# Substitutions in a minibinder against an Acidianus ATPase

The target is an ATPase from Acidianus, possibly just one domain of it: MTKVIKRDDSEEDLIYEKIVVSVLKTGASVEIARKIAFIVIGKIYSDGKDKISARELTSLILQQLKKENEEWYRRWIAFDKIAKKRETEKEIQ

The starting design is a 77-residue minibinder: MTRREKIVELVFDKYKRTFGNPYQPEFLYEFIDKAYDKYALNIEEVDDLDDATEVLFPRVVYELYKNEKELEKYKVQ

Structure prediction before any mutation:
């Protein structure tokens, strides 16, 4: 099972439903959220990784989200900055 | 209390914890309730109450921030 390594070094399971929810937060349709979640998990499993950082997971999700809709991508970036004081766009570059 | 009312209340409480009380309470509640309507399909696809709250909360935050100039009249003195 692949684990997600959080910023505080805690570990969580890589969970499809959590990725879907993350994309839904931007206003994306459920169909797009499911598509992105499948693509991202497929890439991670294909690489055979036992662990993935939360930053790298976010980068994979946002790469797909930007291709689908620039506005949804911008909403994710803006929310992180406004609510979390996080410069996510810099972190995933 | 309905599931919708629980989610709206949780978003209201989370906003207050995150940003304090910048808006009149009755305005903020109504704003969140209206936002629920706009995103109901996404919210209702999620069974877990906390996850559903997380679908709505970022949308409320973004919309209030984006429209802050127009919403100044609803801020608490």

The target's site is mostly helical. One side runs from Lys18 through Val21, Leu24, Lys25 and a short loop to Val30 and Arg34. The other includes Glu71, Arg75, Ala78, Phe79, Ile82 and Ala83. The binder's third helix spans both sides, with its first and second helices alongside.

All structures and binding outcomes here come from computation, not experiment. Each design is built on and compared with the template, meaning the best design so far. Every substitution is in the binder.

## Tyr65Glu

Tyr65, in the third helix, rests against the target's Ile82. Is Tyr65Glu an upgrade?

No, it is a predicted downgrade, and the template stays. The design has no reliable modelled placement on the target. Losing a ring that covers a hydrophobic side chain may be the cost.

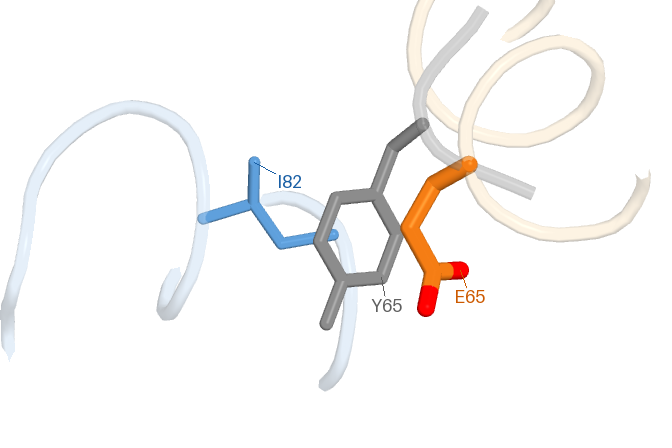
Tyr65Glu beside the target's Ile82, with the old side chain gray, the new one orange and the target blue. Throughout, dashed lines are the polar contacts of just the one model drawn; a bond that most other predictions lack is treated as absent in the text.

## Pro58Ala and Tyr65Glu

Pro58, in the same helix, touches the target's Lys25 and Phe79. Does replacing it with alanine, together with Tyr65Glu beside Ile82, make a better binder?

Yes, a far better one by prediction, and it becomes the template. Ala58 keeps proline's partners and Glu65 lies against Ile82, although the binder's Glu54 loses its salt bridge to Lys25. Since Tyr65Glu alone does harm, alanine makes the difference, probably by restoring a backbone hydrogen bond and regularizing the helix.

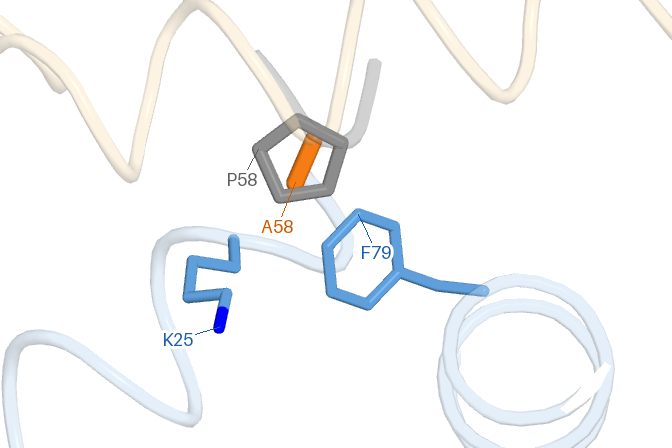
Pro58Ala with the target's Lys25 and Phe79.

## Pro22Glu

Pro22 sits in a binder loop and has no lasting contact with the target. How would you describe the impact of Pro22Glu on binding?

Strongly negative, the prediction says. Glu22 and Glu65 form salt bridges with the target's Arg86, and Phe19 also meets that arginine. However, Phe19 leaves Ile82 and Ala83, and the binder's Phe57 leaves Phe79. The new charge pairs seem a poor trade for hydrophobic packing.

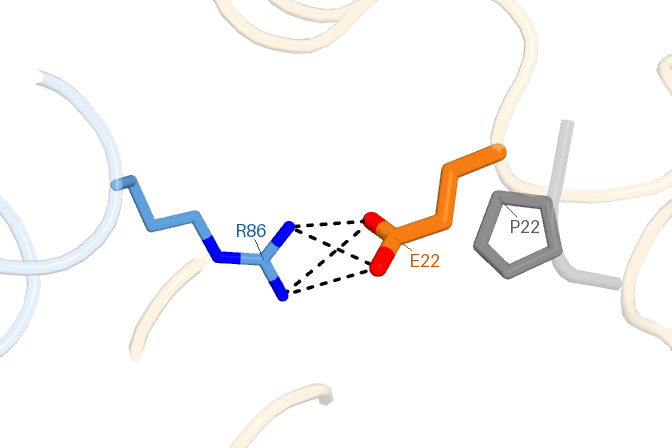
Pro22Glu with the target's Arg86.

## Glu63Asp

Glu63, in the third helix, also lacks a consistent target partner. What would you anticipate from Glu63Asp?

An improvement in predicted binding, and this design becomes the template. The shorter acid finds no consistent partner either, so the contacts do not explain the gain.

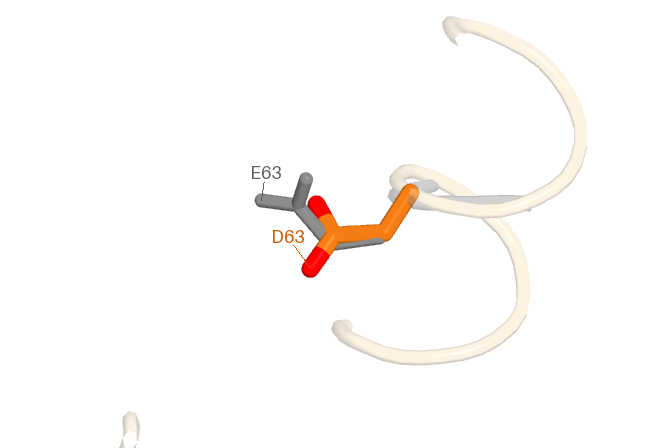
Glu63Asp, with no target residue near enough to draw.

## Phe19Trp and Val61Tyr

Phe19, in the first helix, lies against the target's Ile82 and Ala83, while Val61, in the third, meets Phe79 and Ile82. Do Phe19Trp and Val61Tyr hold the target more firmly?

No, far less firmly in the model. Trp19 keeps both partners, but Tyr61 touches only Phe79, and the binder's Asn42 and Arg59 switch hydrogen-bond partners along the target's backbone. Added bulk may shift the fit, though neither substitution can be blamed individually.

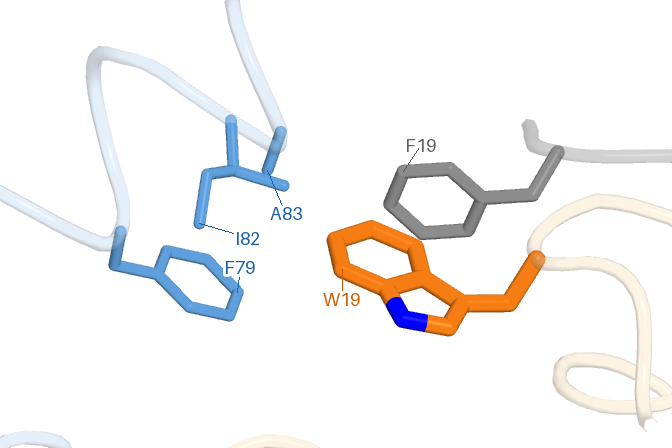
Phe19Trp with the target's Phe79, Ile82 and Ala83.

## Asp51Val and Phe57Val

In the third helix, Asp51 forms a salt bridge with the target's Lys18 and touches Val21, and Phe57 leans on Phe79. Is valine at both positions an upgrade?

No, it is a large predicted downgrade. Val51 keeps only Val21, and Val57 falls out of contact. Phe19 loses Ile82, and Asn42 loses contacts with Leu24 and Ala28, despite a new hydrogen bond from the binder's Glu45 to Val30's backbone. The missing charge, the missing ring or both could be responsible.

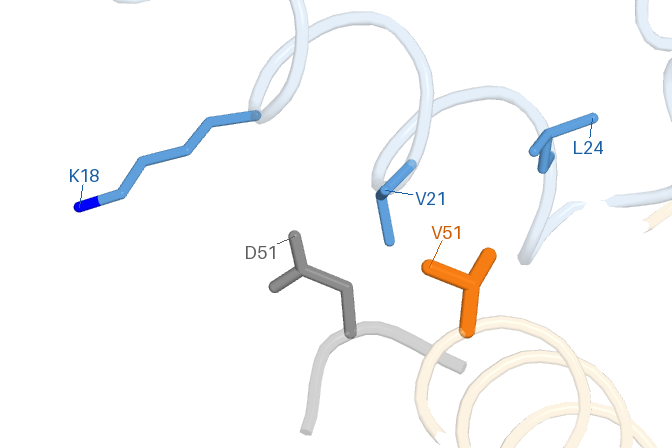
Asp51Val with the target's Lys18, Val21 and Leu24.

## Ala58Ser

Ala58 sits against the target's Lys25 and Phe79. Is the Ala58Ser version a better binder than the template?

No, it is predicted to be much poorer, with no dependable bound arrangement. Serine is barely larger, so the likely trouble is a polar hydroxyl in a greasy spot, along with a weaker preference for helix.

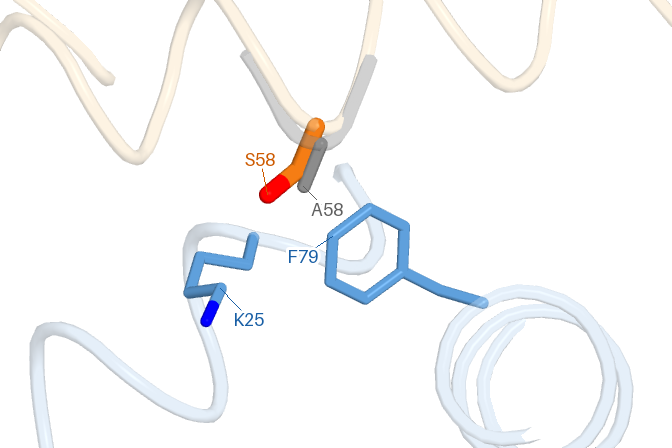
Ala58Ser with the target's Lys25 and Phe79.

## Ala58Pro

Ala58Pro returns the original residue to that spot by Lys25 and Phe79. What is its impact on binding?

Sharply negative, by computation. Proline touches both residues and the Glu54 salt bridge to Lys25 returns, yet the design suffers. This isolates alanine's advantage and suggests that it lies in backbone geometry.

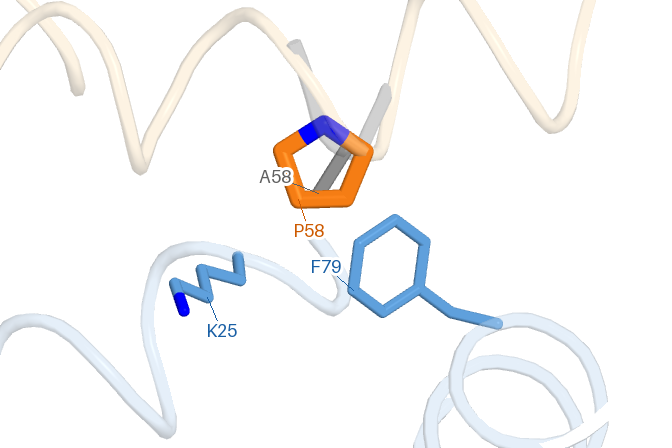
Ala58Pro with the target's Lys25 and Phe79.

## Phe57Ile

Phe57 sets its ring against the target's Phe79. What outcome would you anticipate from Phe57Ile?

A steep decline in modelled binding. Ile57 makes no lasting contact, and although Glu54 regains Lys25, the binder's Arg59 stops packing against Thr26 and its Tyr62 against Ala78. Like valine, isoleucine appears to lack the reach and flat face needed to meet Phe79.

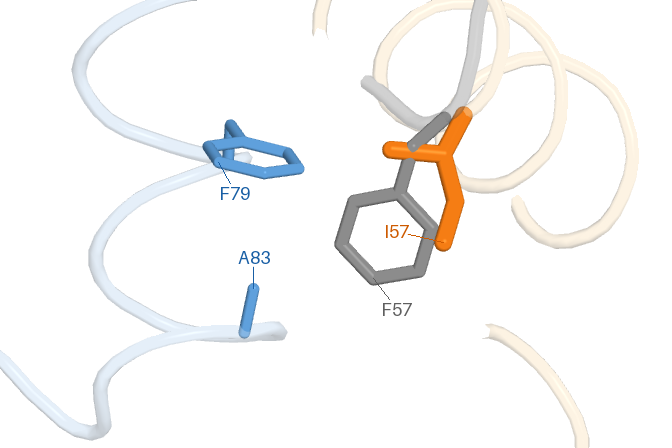
Phe57Ile with the target's Phe79 and Ala83.

## Asn42Leu and Ala58Glu

Asn42, in the second helix, touches the target's Leu24 and hydrogen-bonds to the backbone of Leu24 and Ala28. Ala58 adjoins Lys25 and Phe79. Do Asn42Leu and Ala58Glu tighten the hold?

No, the predicted hold is far weaker, and no convincing complex emerges. Leucine's side chain cannot make those hydrogen bonds, and glutamate brings bulk and charge next to Phe79. Either might be enough.

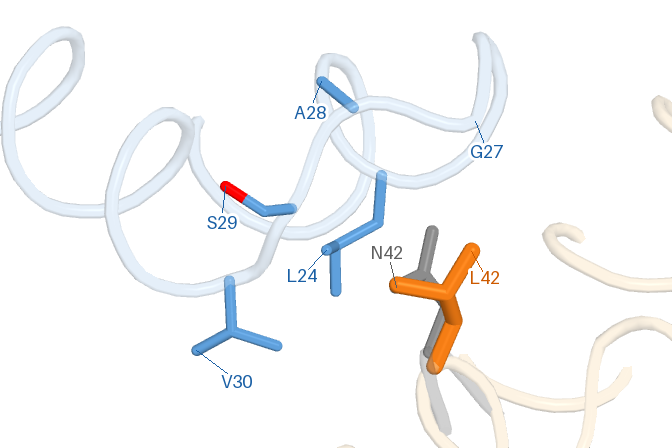
Asn42Leu, overlaid on the template's pose, with the target's Leu24, Gly27, Ala28, Ser29 and Val30.

## Asp51Lys and Arg59Lys

Asp51 pairs with the target's Lys18 and touches Val21. Arg59, in the third helix, hydrogen-bonds to Thr26's backbone and contacts Thr26, Gly27 and the similarly charged Arg75. Is lysine at both positions an upgrade?

No, it is a major predicted downgrade, and the binder's placement becomes uncertain. Lys51 would turn attraction to Lys18 into repulsion, while Lys59 would keep a positive charge near Arg75. Their effects cannot be separated here.

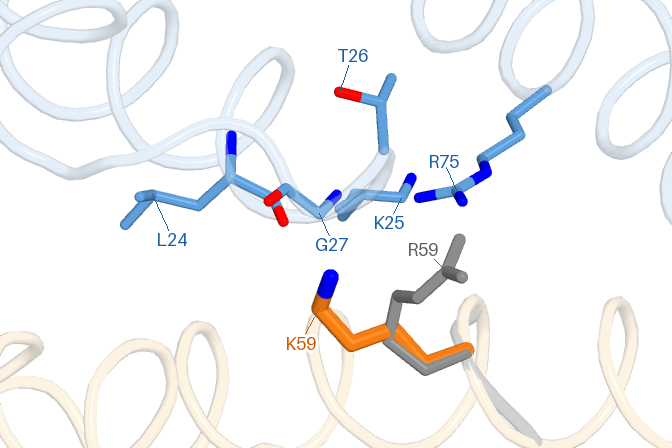
Arg59Lys, overlaid on the template's pose, with the target's Leu24, Lys25, Thr26, Gly27 and Arg75.

## Ala58Ile

Ala58 offers just a methyl group to the target's Lys25 and Phe79. Does Ala58Ile make a better binder?

No, a far poorer one by prediction, without a trustworthy docked structure. Isoleucine is nonpolar, but its branched side chain is probably too bulky for this space.

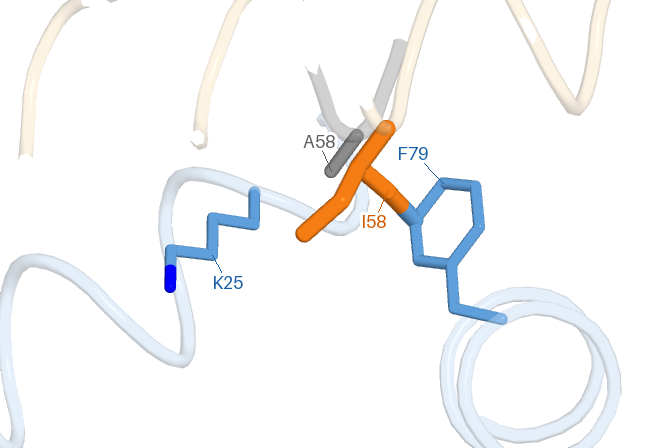
Ala58Ile with the target's Lys25 and Phe79.

## Glu54Tyr

Glu54, in the third helix, only grazes the target's Lys25. How would you describe the impact of Glu54Tyr?

Heavily negative in the model, which cannot place the binder with confidence. So faint a contact hardly explains this. The ring may crowd the interface, or the acid may help at a distance near the target's lysines.

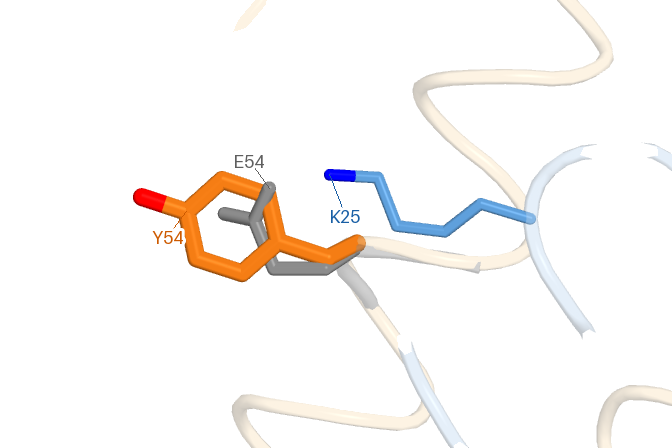
Glu54Tyr, overlaid on the template's pose, with the target's Lys25.

## Arg59Leu

Arg59 bonds to the target's Thr26 backbone and lies against Thr26, Gly27 and Arg75. What would you anticipate from Arg59Leu?

An improvement in computed binding, making this the template. Leu59 gives up those contacts and settles against Lys25, as does the binder's Val55, while Asp63 gains a salt bridge with Arg75. Removing the positive charge likely relieves repulsion and frees Arg75 to pair with the acid, and leucine suits the hydrocarbon stem of Lys25.

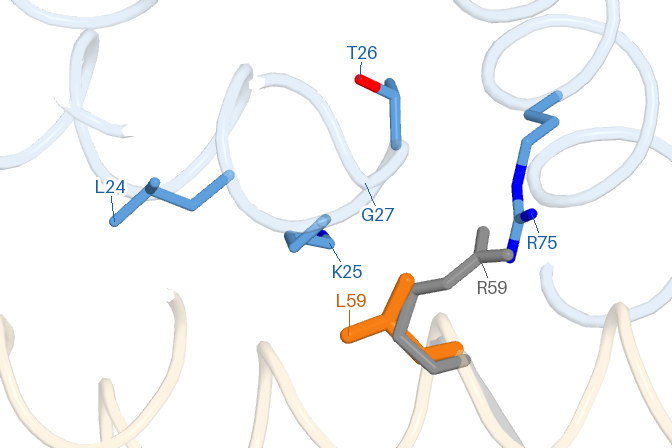
Arg59Leu with the target's Leu24, Lys25, Thr26, Gly27 and Arg75.

## Phe19Tyr

Phe19 covers the target's Ile82 and Ala83. Does Phe19Tyr leave the target more firmly bound?

No, less firmly, according to the prediction. Tyr19 merely brushes both residues, perhaps because its hydroxyl keeps the ring from settling onto this nonpolar patch.

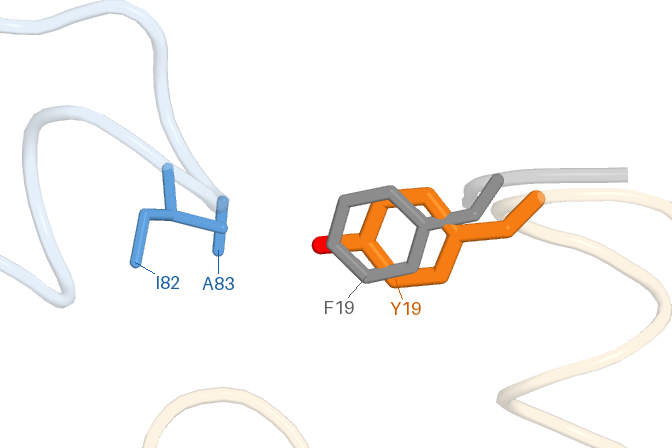
Phe19Tyr with the target's Ile82 and Ala83.

## Glu45Ile and Asp51Glu

Glu45, in the second helix, touches the target's Val30 and forms a salt bridge with Arg34. Asp51 does likewise with Val21 and Lys18. Are Glu45Ile and Asp51Glu an upgrade?

No, more of a predicted sidegrade, so the template stays. Both salt bridges disappear, while the contacts with Val30 and Val21 persist. The bridges may contribute little, or better packing by isoleucine may offset their loss.

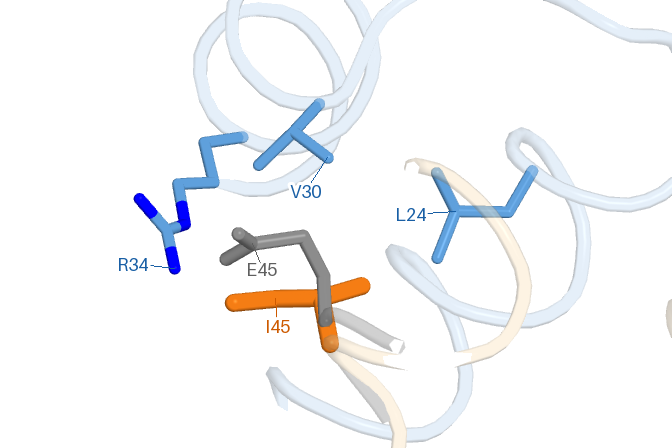
Glu45Ile with the target's Leu24, Val30 and Arg34.

## What the target wants from a binder

The best design carries Pro58Ala, Arg59Leu, Glu63Asp and Tyr65Glu. It has a confidently modelled interface and is predicted to bind far better than the start: MTRREKIVELVFDKYKRTFGNPYQPEFLYEFIDKAYDKYALNIEEVDDLDDATEVLFALVVYDLEKNEKELEKYKVQ

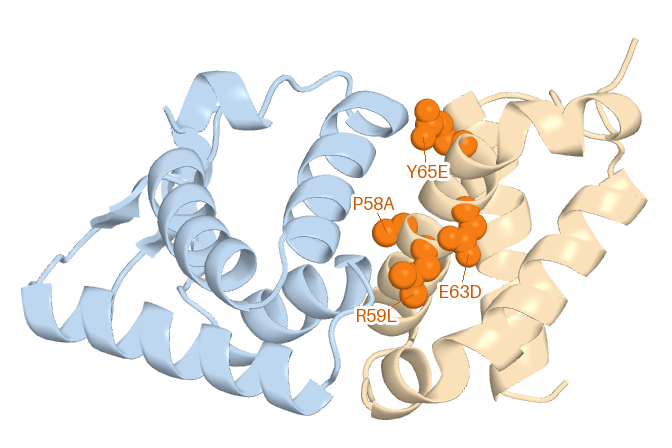
The final complex, with the target pale blue, the binder pale orange and the side chains changed from the start as orange spheres.

The predictions favor a hydrophobic center, with the binder's Phe19, Phe57 and Val61 covering the target's Phe79, Ile82 and Ala83. Position 58 is best small, nonpolar and helix-friendly: alanine outperforms proline, serine and isoleucine. Leucine at 59 rests on the target's Lys25, and aspartate at 63 pairs with Arg75.

Around this center, the best model retains the binder's Asn42 bonding to the target's backbone, Val46 and Val55 against Val21 and Leu24, and Tyr62 bonding to Glu71. None of these is tested alone. Glu65 is carried along without evidence that it helps, and the salt bridges at 45 and 51 appear replaceable.

The predictions argue against shrinking the ring at 57, adding a hydroxyl at 19, putting tyrosine at 54, keeping a positive charge near the target's Arg75, and gaining salt bridges at the expense of hydrophobic packing.